# Designing a minibinder for a bacterial Schlafen-like helicase domain

A tryptophan on a beta strand is the landmark of this site, with several binder side chains gathered around it. It belongs to the target, a bacterial Schlafen group 3-like DNA/RNA helicase domain-containing protein, and the sequence shown may be just one of its domains. The binder is a 74-residue miniprotein. Every structure here is predicted, and every verdict on binding is computed from those structures rather than measured.

Target sequence: MGKGSERIGLVASSNAIRLKPEGIFVKGEIDPIYWFLKDKNDIRSSHYLEDVATEFDVQGLEIDWVGVCWDANFRFENGEWITYNFSGSKWQSVRDLERQKYIANSYRVLLTRGRQGVVIFVPEGDDADLTRPSSFYDGIYEFLKSCGIEEI

Starting binder: MSVKEKFEKLKEELEKRDINVEIELVGKFIHVEYPDDGAHFFIPVEKGIEILPNGLSPIDKKKMKRVVKILRKI

The predicted pose of the binder on its target:
């Protein structure tokens, strides 16, 4: 019958798995050691990372304002958008065309969920961490800025 | 300064300026609501890129930019 209605929502690609250092927790990234160190009886307490919805969770929802949290699975490099999958301890470029389209489309879904607006967070990265050096994110930010999108 | 610290400082600065809003910290963003007319928006605590669908009036956009300007001075 009716779609769900939300005033605000945090969203990220289901494949955005290196956002945890930013305090952003995408479904399926629960660290067993983190769980072991926290009170398991209160998983929704302020002691846990912020949960975000994915492209799967926001289908059929009306959301006024969407905060999109970008990660290194979709980057702008050398004039192209390149898709990556995190395997083991590093990002590897995706060669399968269908999966490339899926990842790109997940970002299109996230960017179109906000009825009143969308705000994008692009991490600065950390050059001491090989899985998220600033070079993975700077191209994303510069591309979005070059599209005439207002920086706030 | 941490995301939480910036949020709390923003609350103090808005109260100091007698700006009647309600704010809530949500991850890396702040939800701002003007209770008098129900205008509300999401702003990034740290710099971000805004994409506006064709739904915000110039007045609501001005309200948002005012709050963002205060936040960026923190």
């Amino acid at each position: 019958m009716g779609k769900g209605s939300e005033r605000i929502g945090l969203v990220a690609s289901s494949n955005a798995i290196r956002l945890k250092p930013e305090g952003i927790f995408v479904k399926g990234e629960i660290d067993p050691i983190y769980w072991f160190l926290k009170d398991k009886n209160d998983i929704r307490s302020s002691h846990y990372l912020e949960d975000v919805a994915t492209e799967f969770d926001v289908q059929g929802l009306e959301i006024d304002w969407v905060g999109v949290c970008w990660d290194a699975n979709f980057r702008f490099e050398n004039g192209e958008w390149i898709t990556y999958n995190f395997s083991g301890s590093k990002w590897q470029s995706v060669r399968d065309l269908e999966r490339q389209k899926y990842i790109a489309n997940s970002y299109r879904v996230l960017l179109t969920r906000g009825r009143q607006g969308v705000v994008i967070f692009v991490p600065e990265g950390d050059d001491a961490d090989l899985t998220r050096p600033s070079s993975f994110y700077d191209g994303i930010y510069e591309f979005l800025k070059s599209c005439g999108i207002e920086e706030i | 300064m941490s995301v939480k610290e910036k949020f709390e400082k923003l609350k103090e600065e808005l109260e100091k300026r007698d700006i009647n809003v309600e704010i809530e910290l949500v991850g890396k963003f702040i939800h701002v609501e003007y209770p008098d007319d129900g205008a509300h928006f999401f702003i990034p605590v740290e710099k971000g890129i805004e994409i506006l669908p064709n739904g915000l009036s110039p007045i609501d956009k001005k309200k948002m930019k005012r709050v963002v300007k205060i936040l960026r001075k923190i």

At the start, the binder's Phe41, Phe42, Leu52 and Leu56 surround that tryptophan, Trp65. The binder's fourth strand makes backbone hydrogen bonds with target Val118 and Ile120 on one side, and Glu150 and Ile152 on the other. Each trial makes one or two swaps in the template, meaning the best design so far, and is judged against it.

Trial 1. M64A, in the binder's second helix, is predicted to bind far worse. Met64 only grazes target Trp65, yet with alanine the model cannot place the binder reliably. So light a contact does not explain the loss, though the methionine may help support the binder's own fold.

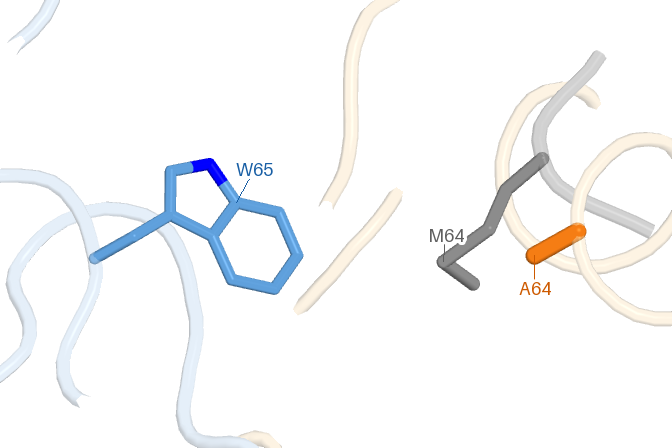
M64A beside target Trp65, with the old side chain in gray, the new one in orange and the target in blue. The close-ups each come from a single predicted structure, whose polar contacts are dashed; the discussion ignores those that don't recur across predictions.

Trial 2. F29Y, on the second strand, underperforms badly in silico. Phe29 rests against target Leu10, Gly67, Val119 and Phe121, while the tyrosine variant has no dependable binding geometry. The added hydroxyl may lack room or a hydrogen-bond partner in this nonpolar patch.

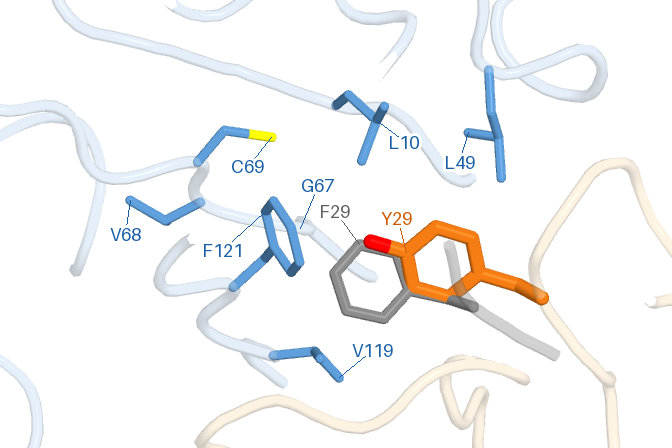
F29Y among target Leu10, Gly67, Cys69, Val119 and Phe121.

Trial 3. E24K/V26L, both on the first strand, is predicted to bind better. Leu26 meets target Ile8 and Leu10 as valine did, while Lys24 gives up glutamate's faint touch on Ile8 and has no lasting partner. The larger leucine may cover that greasy surface more fully, but the charge reversal could also matter. The pair becomes the template.

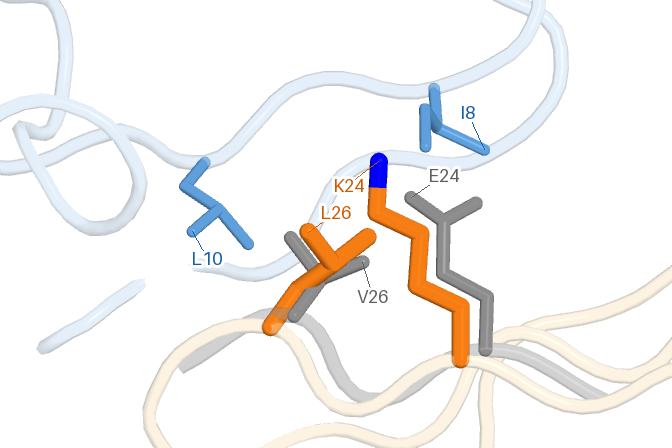
E24K/V26L with target Ile8 and Leu10.

Trial 4. E50V, on the fourth strand, makes binding more likely, by the model. The binder's glutamate sat close to another negative charge, target Glu150. Valine keeps the backbone hydrogen bond to that residue, still lies against it and Ile152, and adds target Trp65, while binder Phe42 gains target Val119. Relief of repulsion is a plausible reason, and valine also suits strands. E50V joins the template.

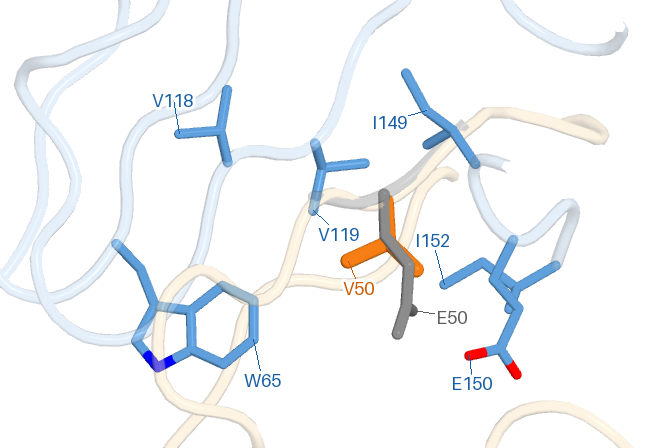
E50V with target Trp65, Glu150 and Ile152.

Trial 5. With K47A, in the loop before the fourth strand, predicted binding is far worse. Lys47 only brushes target Tyr141, Glu151 and Ile152, and alanine makes no consistent contact. Further away, binder Glu33 and His40 both lose target Arg7, and binder Phe29 loses target Cys69. This suggests that the loop affects how the whole binder sits.

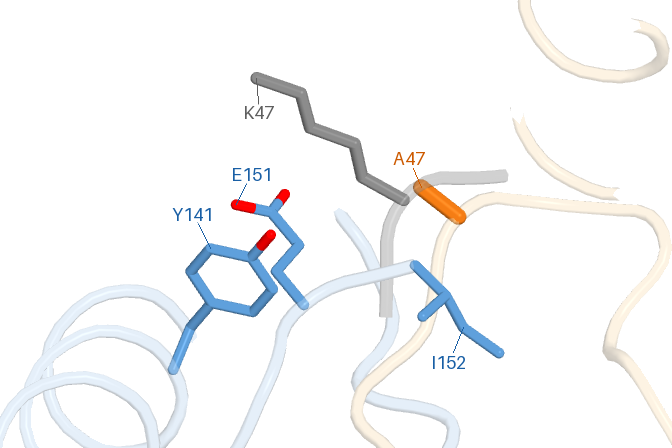
K47A near target Tyr141, Glu151 and Ile152.

Trial 6. F29H/P53T is far less likely to bind, by the model. Phe29 was nestled among target Leu10, Gly67, Cys69, Val119 and Phe121, and the loop residue Pro53 skimmed target Gly114 through Gly117. The variant has no trustworthy placement. Histidine, like tyrosine, brings polarity to an oily patch, although losing the rigid proline could contribute too.

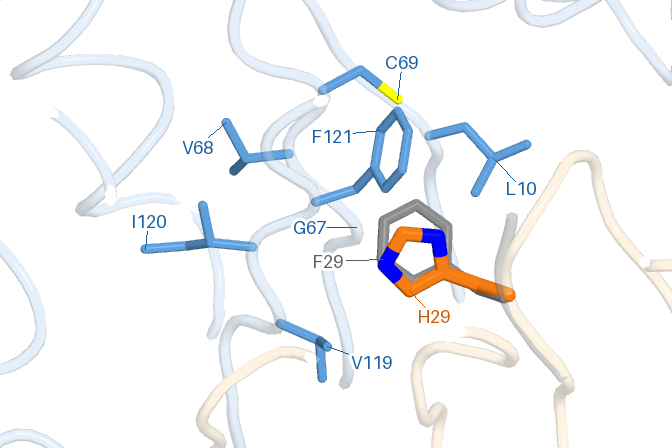
F29H, laid onto the earlier design's pose, with target Leu10, Cys69, Val119 and Phe121.

Trial 7. P44I/G48I underperforms by a wide margin in silico. Pro44, on the third strand, contacted target Val119 and Ile152, and Gly48, on the fourth, shared a backbone hydrogen bond with Ile152. With both replaced, the model finds no convincing complex. A branched side chain might crowd the strand pairing at position 48, but this trial cannot separate the swaps.

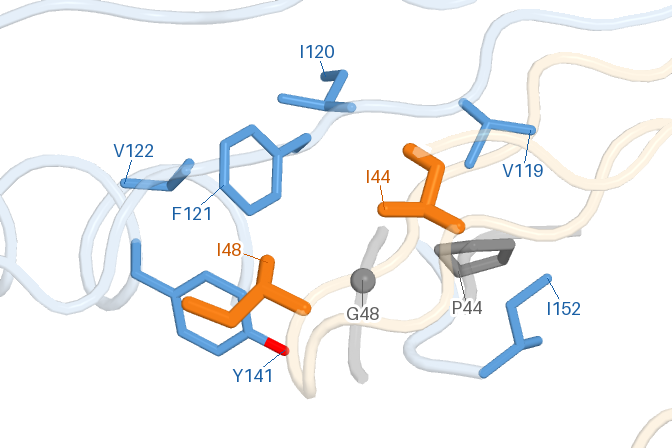
P44I/G48I, laid onto the earlier design's pose, with target Val119, Phe121, Tyr141 and Ile152.

Trial 8. G27N/I49L outperforms the template in silico. Where the loop residue Gly27 hardly reached target Leu10, Asn27 hydrogen-bonds to the backbone of target Gly23. On the fourth strand, Leu49 retains isoleucine's backbone bond to target Ile120 and its contacts with Ile120, Tyr141, Leu144 and Ile149, and extends to Lys145 and Glu151. Binder Leu26 does lose target Leu10. The new hydrogen bond, the broader packing or both could explain the gain, and both swaps are carried forward.

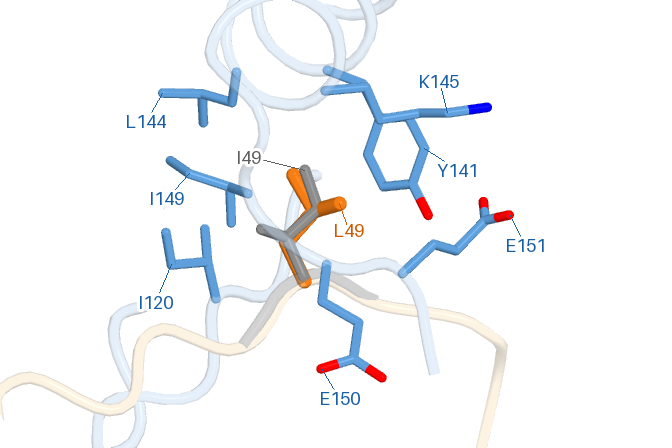
I49L with target Ile120, Tyr141, Leu144, Lys145, Ile149 and Glu151.

Trial 9. K28R/L49M is predicted to bind worse. In the binder's loop, Arg28 preserves lysine's salt bridge and hydrogen bond with target Glu22 and stays against Phe121, while its other packing shifts from Glu22 to target Ile24. Met49 keeps the backbone bond to target Ile120 and picks up Glu150, but no longer nestles against Ile120. Flexible methionine may fit less snugly, though arginine could share the blame.

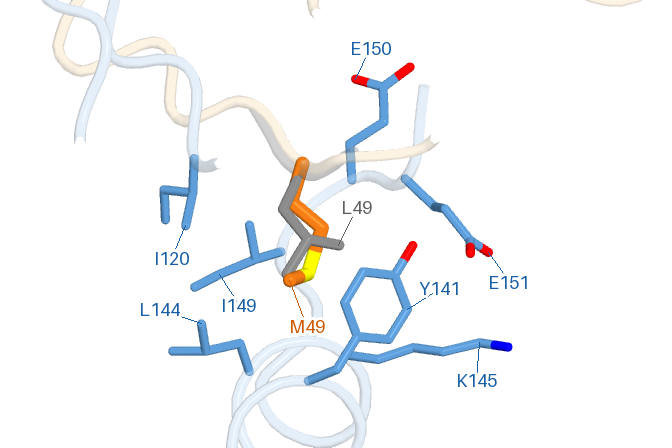
L49M with target Ile120, Tyr141, Leu144 and Glu150.

Trial 10. V50A lowers the modelled likelihood of binding. Alanine holds the backbone bond to target Glu150 and the contact with Ile152, but stops packing against Glu150. Binder Lys61 also loses its salt bridge to that glutamate, although Met64 gains target Trp65. Together with trial 4, this suggests that position 50 does best with an uncharged side chain of some bulk.

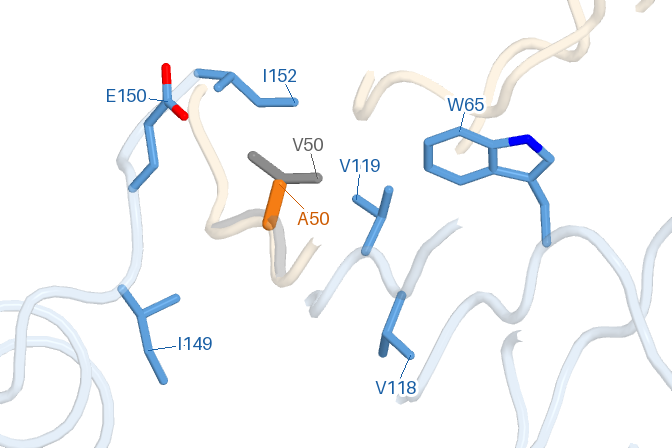
V50A with target Trp65, Glu150 and Ile152.

Trial 11. H31N/P44I leaves predicted binding about the same, so the template stands. On the second strand, Asn31 has less contact with target Ile8 than histidine had. Ile44 keeps target Val119 and Ile152 and adds Phe121. Elsewhere, binder Lys47 and Gly48 engage target Tyr141, while His40 lets go of target Asp64, so gains and losses may cancel. Since Ile44 is tolerated here, G48I becomes the likelier cause of the drop in trial 7.

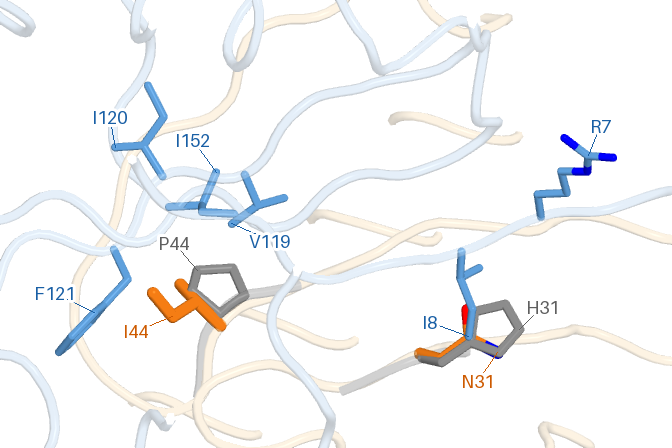
H31N/P44I with target Ile8, Val119, Phe121 and Ile152.

Trial 12. I51L, on the fourth strand, performs on a par with the template in silico and is not kept. Leucine maintains the backbone bond to target Val118 and the contact with Ile149, but loses Ile120. Nearby, binder Leu49 loses its packing with target Ile120 and Ile149, while Val50 gains target Trp65. The preserved strand pairing may let the interface absorb this reshuffling.

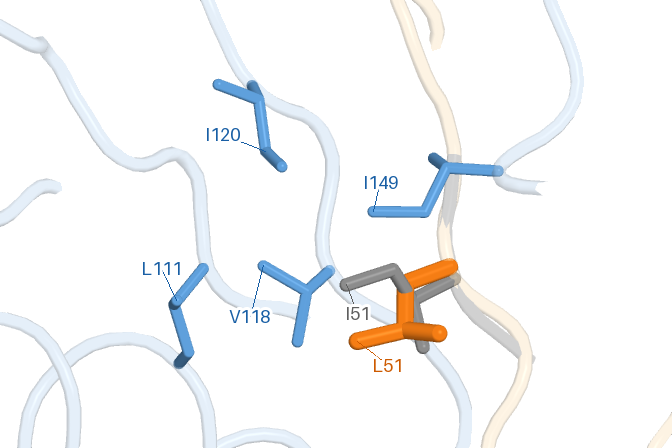
I51L with target Leu111, Val118, Ile120 and Ile149.

Trial 13. K28V is about as likely to bind as the template, by the model. Valine gives up all of lysine's interactions with target Glu22 and lies against target Ile24 and Phe121, while binder Asn27 gains target Leu10 and Ile24. The added packing seems to compensate for the salt bridge. The template keeps Lys28.

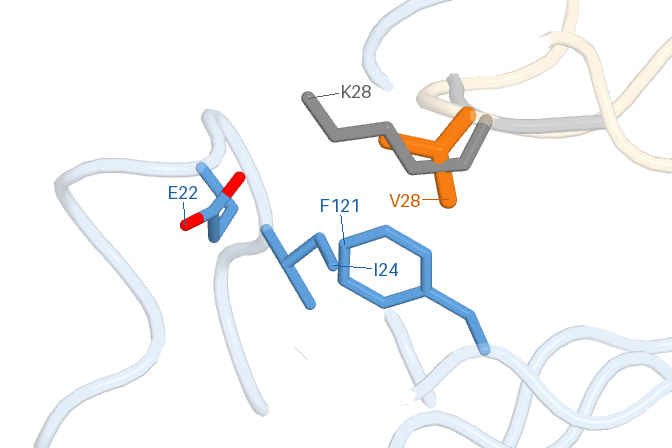
K28V with target Glu22, Ile24 and Phe121.

Trial 14. K24E/L49I, which restores two starting residues, is predicted to bind far worse. Neither lysine nor glutamate at binder position 24 has a stable target contact here. Ile49 keeps the backbone bond but loses packing with target Ile120 and Glu151. Binder Lys28 also loses its hydrogen bond to target Glu22, and Phe29 and Val50 lose packing with target Cys69 and Glu150, respectively. Leucine's shape may suit this spot better, but an indirect effect of the charge at 24 cannot be excluded.

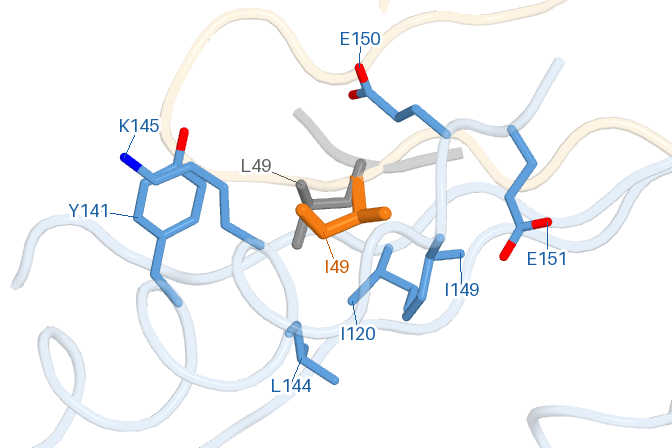
L49I with target Ile120, Tyr141, Leu144 and Glu151.

Trial 15. K4R/K47T makes little difference in silico and is not adopted. Position 4, in the first helix, has no persistent target contact before or after. Thr47 settles against target Glu151, which lysine only brushed. Since threonine is tolerated where alanine was not, position 47 seems to need something beyond a methyl group, though not necessarily a charge.

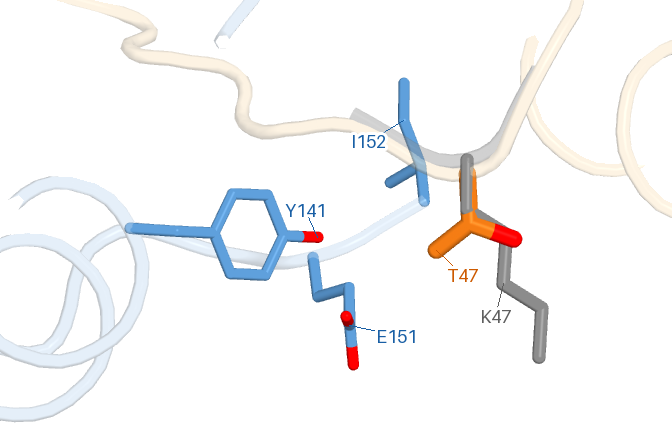
K47T near target Tyr141, Glu151 and Ile152.

Trial 16. After E33K, on the second strand, predicted binding is essentially unchanged. Glu33 formed a salt bridge with target Arg7, whereas Lys33 forms one with target Glu6 and sits near the like charge of target Lys40. Binder His40 also moves from Arg7 to Glu6, and binder Leu26 gains target Leu49. This mixed-charge region apparently offers a partner for either sign. The template keeps Glu33.

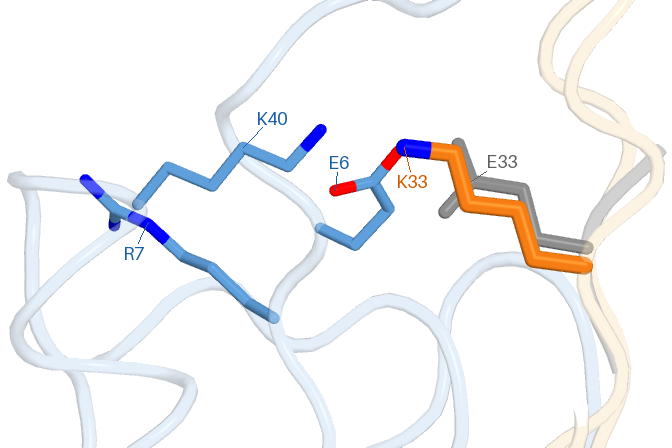
E33K with target Glu6, Arg7 and Lys40.

The best design is the template from trial 8. It carries E24K/V26L/G27N/I49L/E50V and is predicted to bind far better than the starting binder, with a confidently modelled interface.

Final binder: MSVKEKFEKLKEELEKRDINVEIKLLNKFIHVEYPDDGAHFFIPVEKGLVILPNGLSPIDKKKMKRVVKILRKI

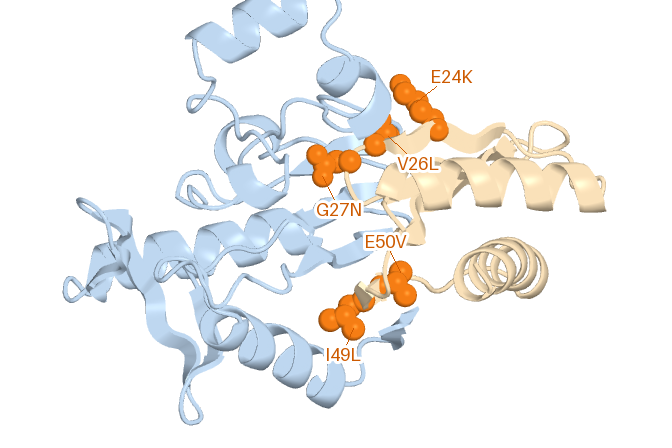
The final complex, with the target in pale blue, the binder in pale orange and the side chains that differ from the start as orange spheres.

For this target, the predictions favor backbone pairing flanked by nonpolar side chains. Binder positions 48 to 51 supply the pairing. The preferred set is glycine at 48, leucine at 49 facing target Tyr141 and Leu144, valine at 50 beside target Glu150, and isoleucine or leucine at 51. Phenylalanine at 29 suits the patch around target Leu10 and Phe121. Binder Phe41, Phe42, Leu52 and Leu56 cover target Trp65, and binder Lys61 and Lys65 pair with target Glu150, though none of these was varied. Lys24, Leu26 and Asn27 belong to the favored binder, but each arrived with another swap.

The model is more permissive at binder positions 28 and 33, where a salt bridge can be traded for packing or for a different partner. It disfavors tyrosine at 29, glutamate or alanine at 50, and alanine at 47 or 64, even though those last two positions make only slight contact with the target. Histidine at 29, bulk at 48, and methionine or isoleucine at 49 also look best avoided, although that evidence comes only from paired swaps.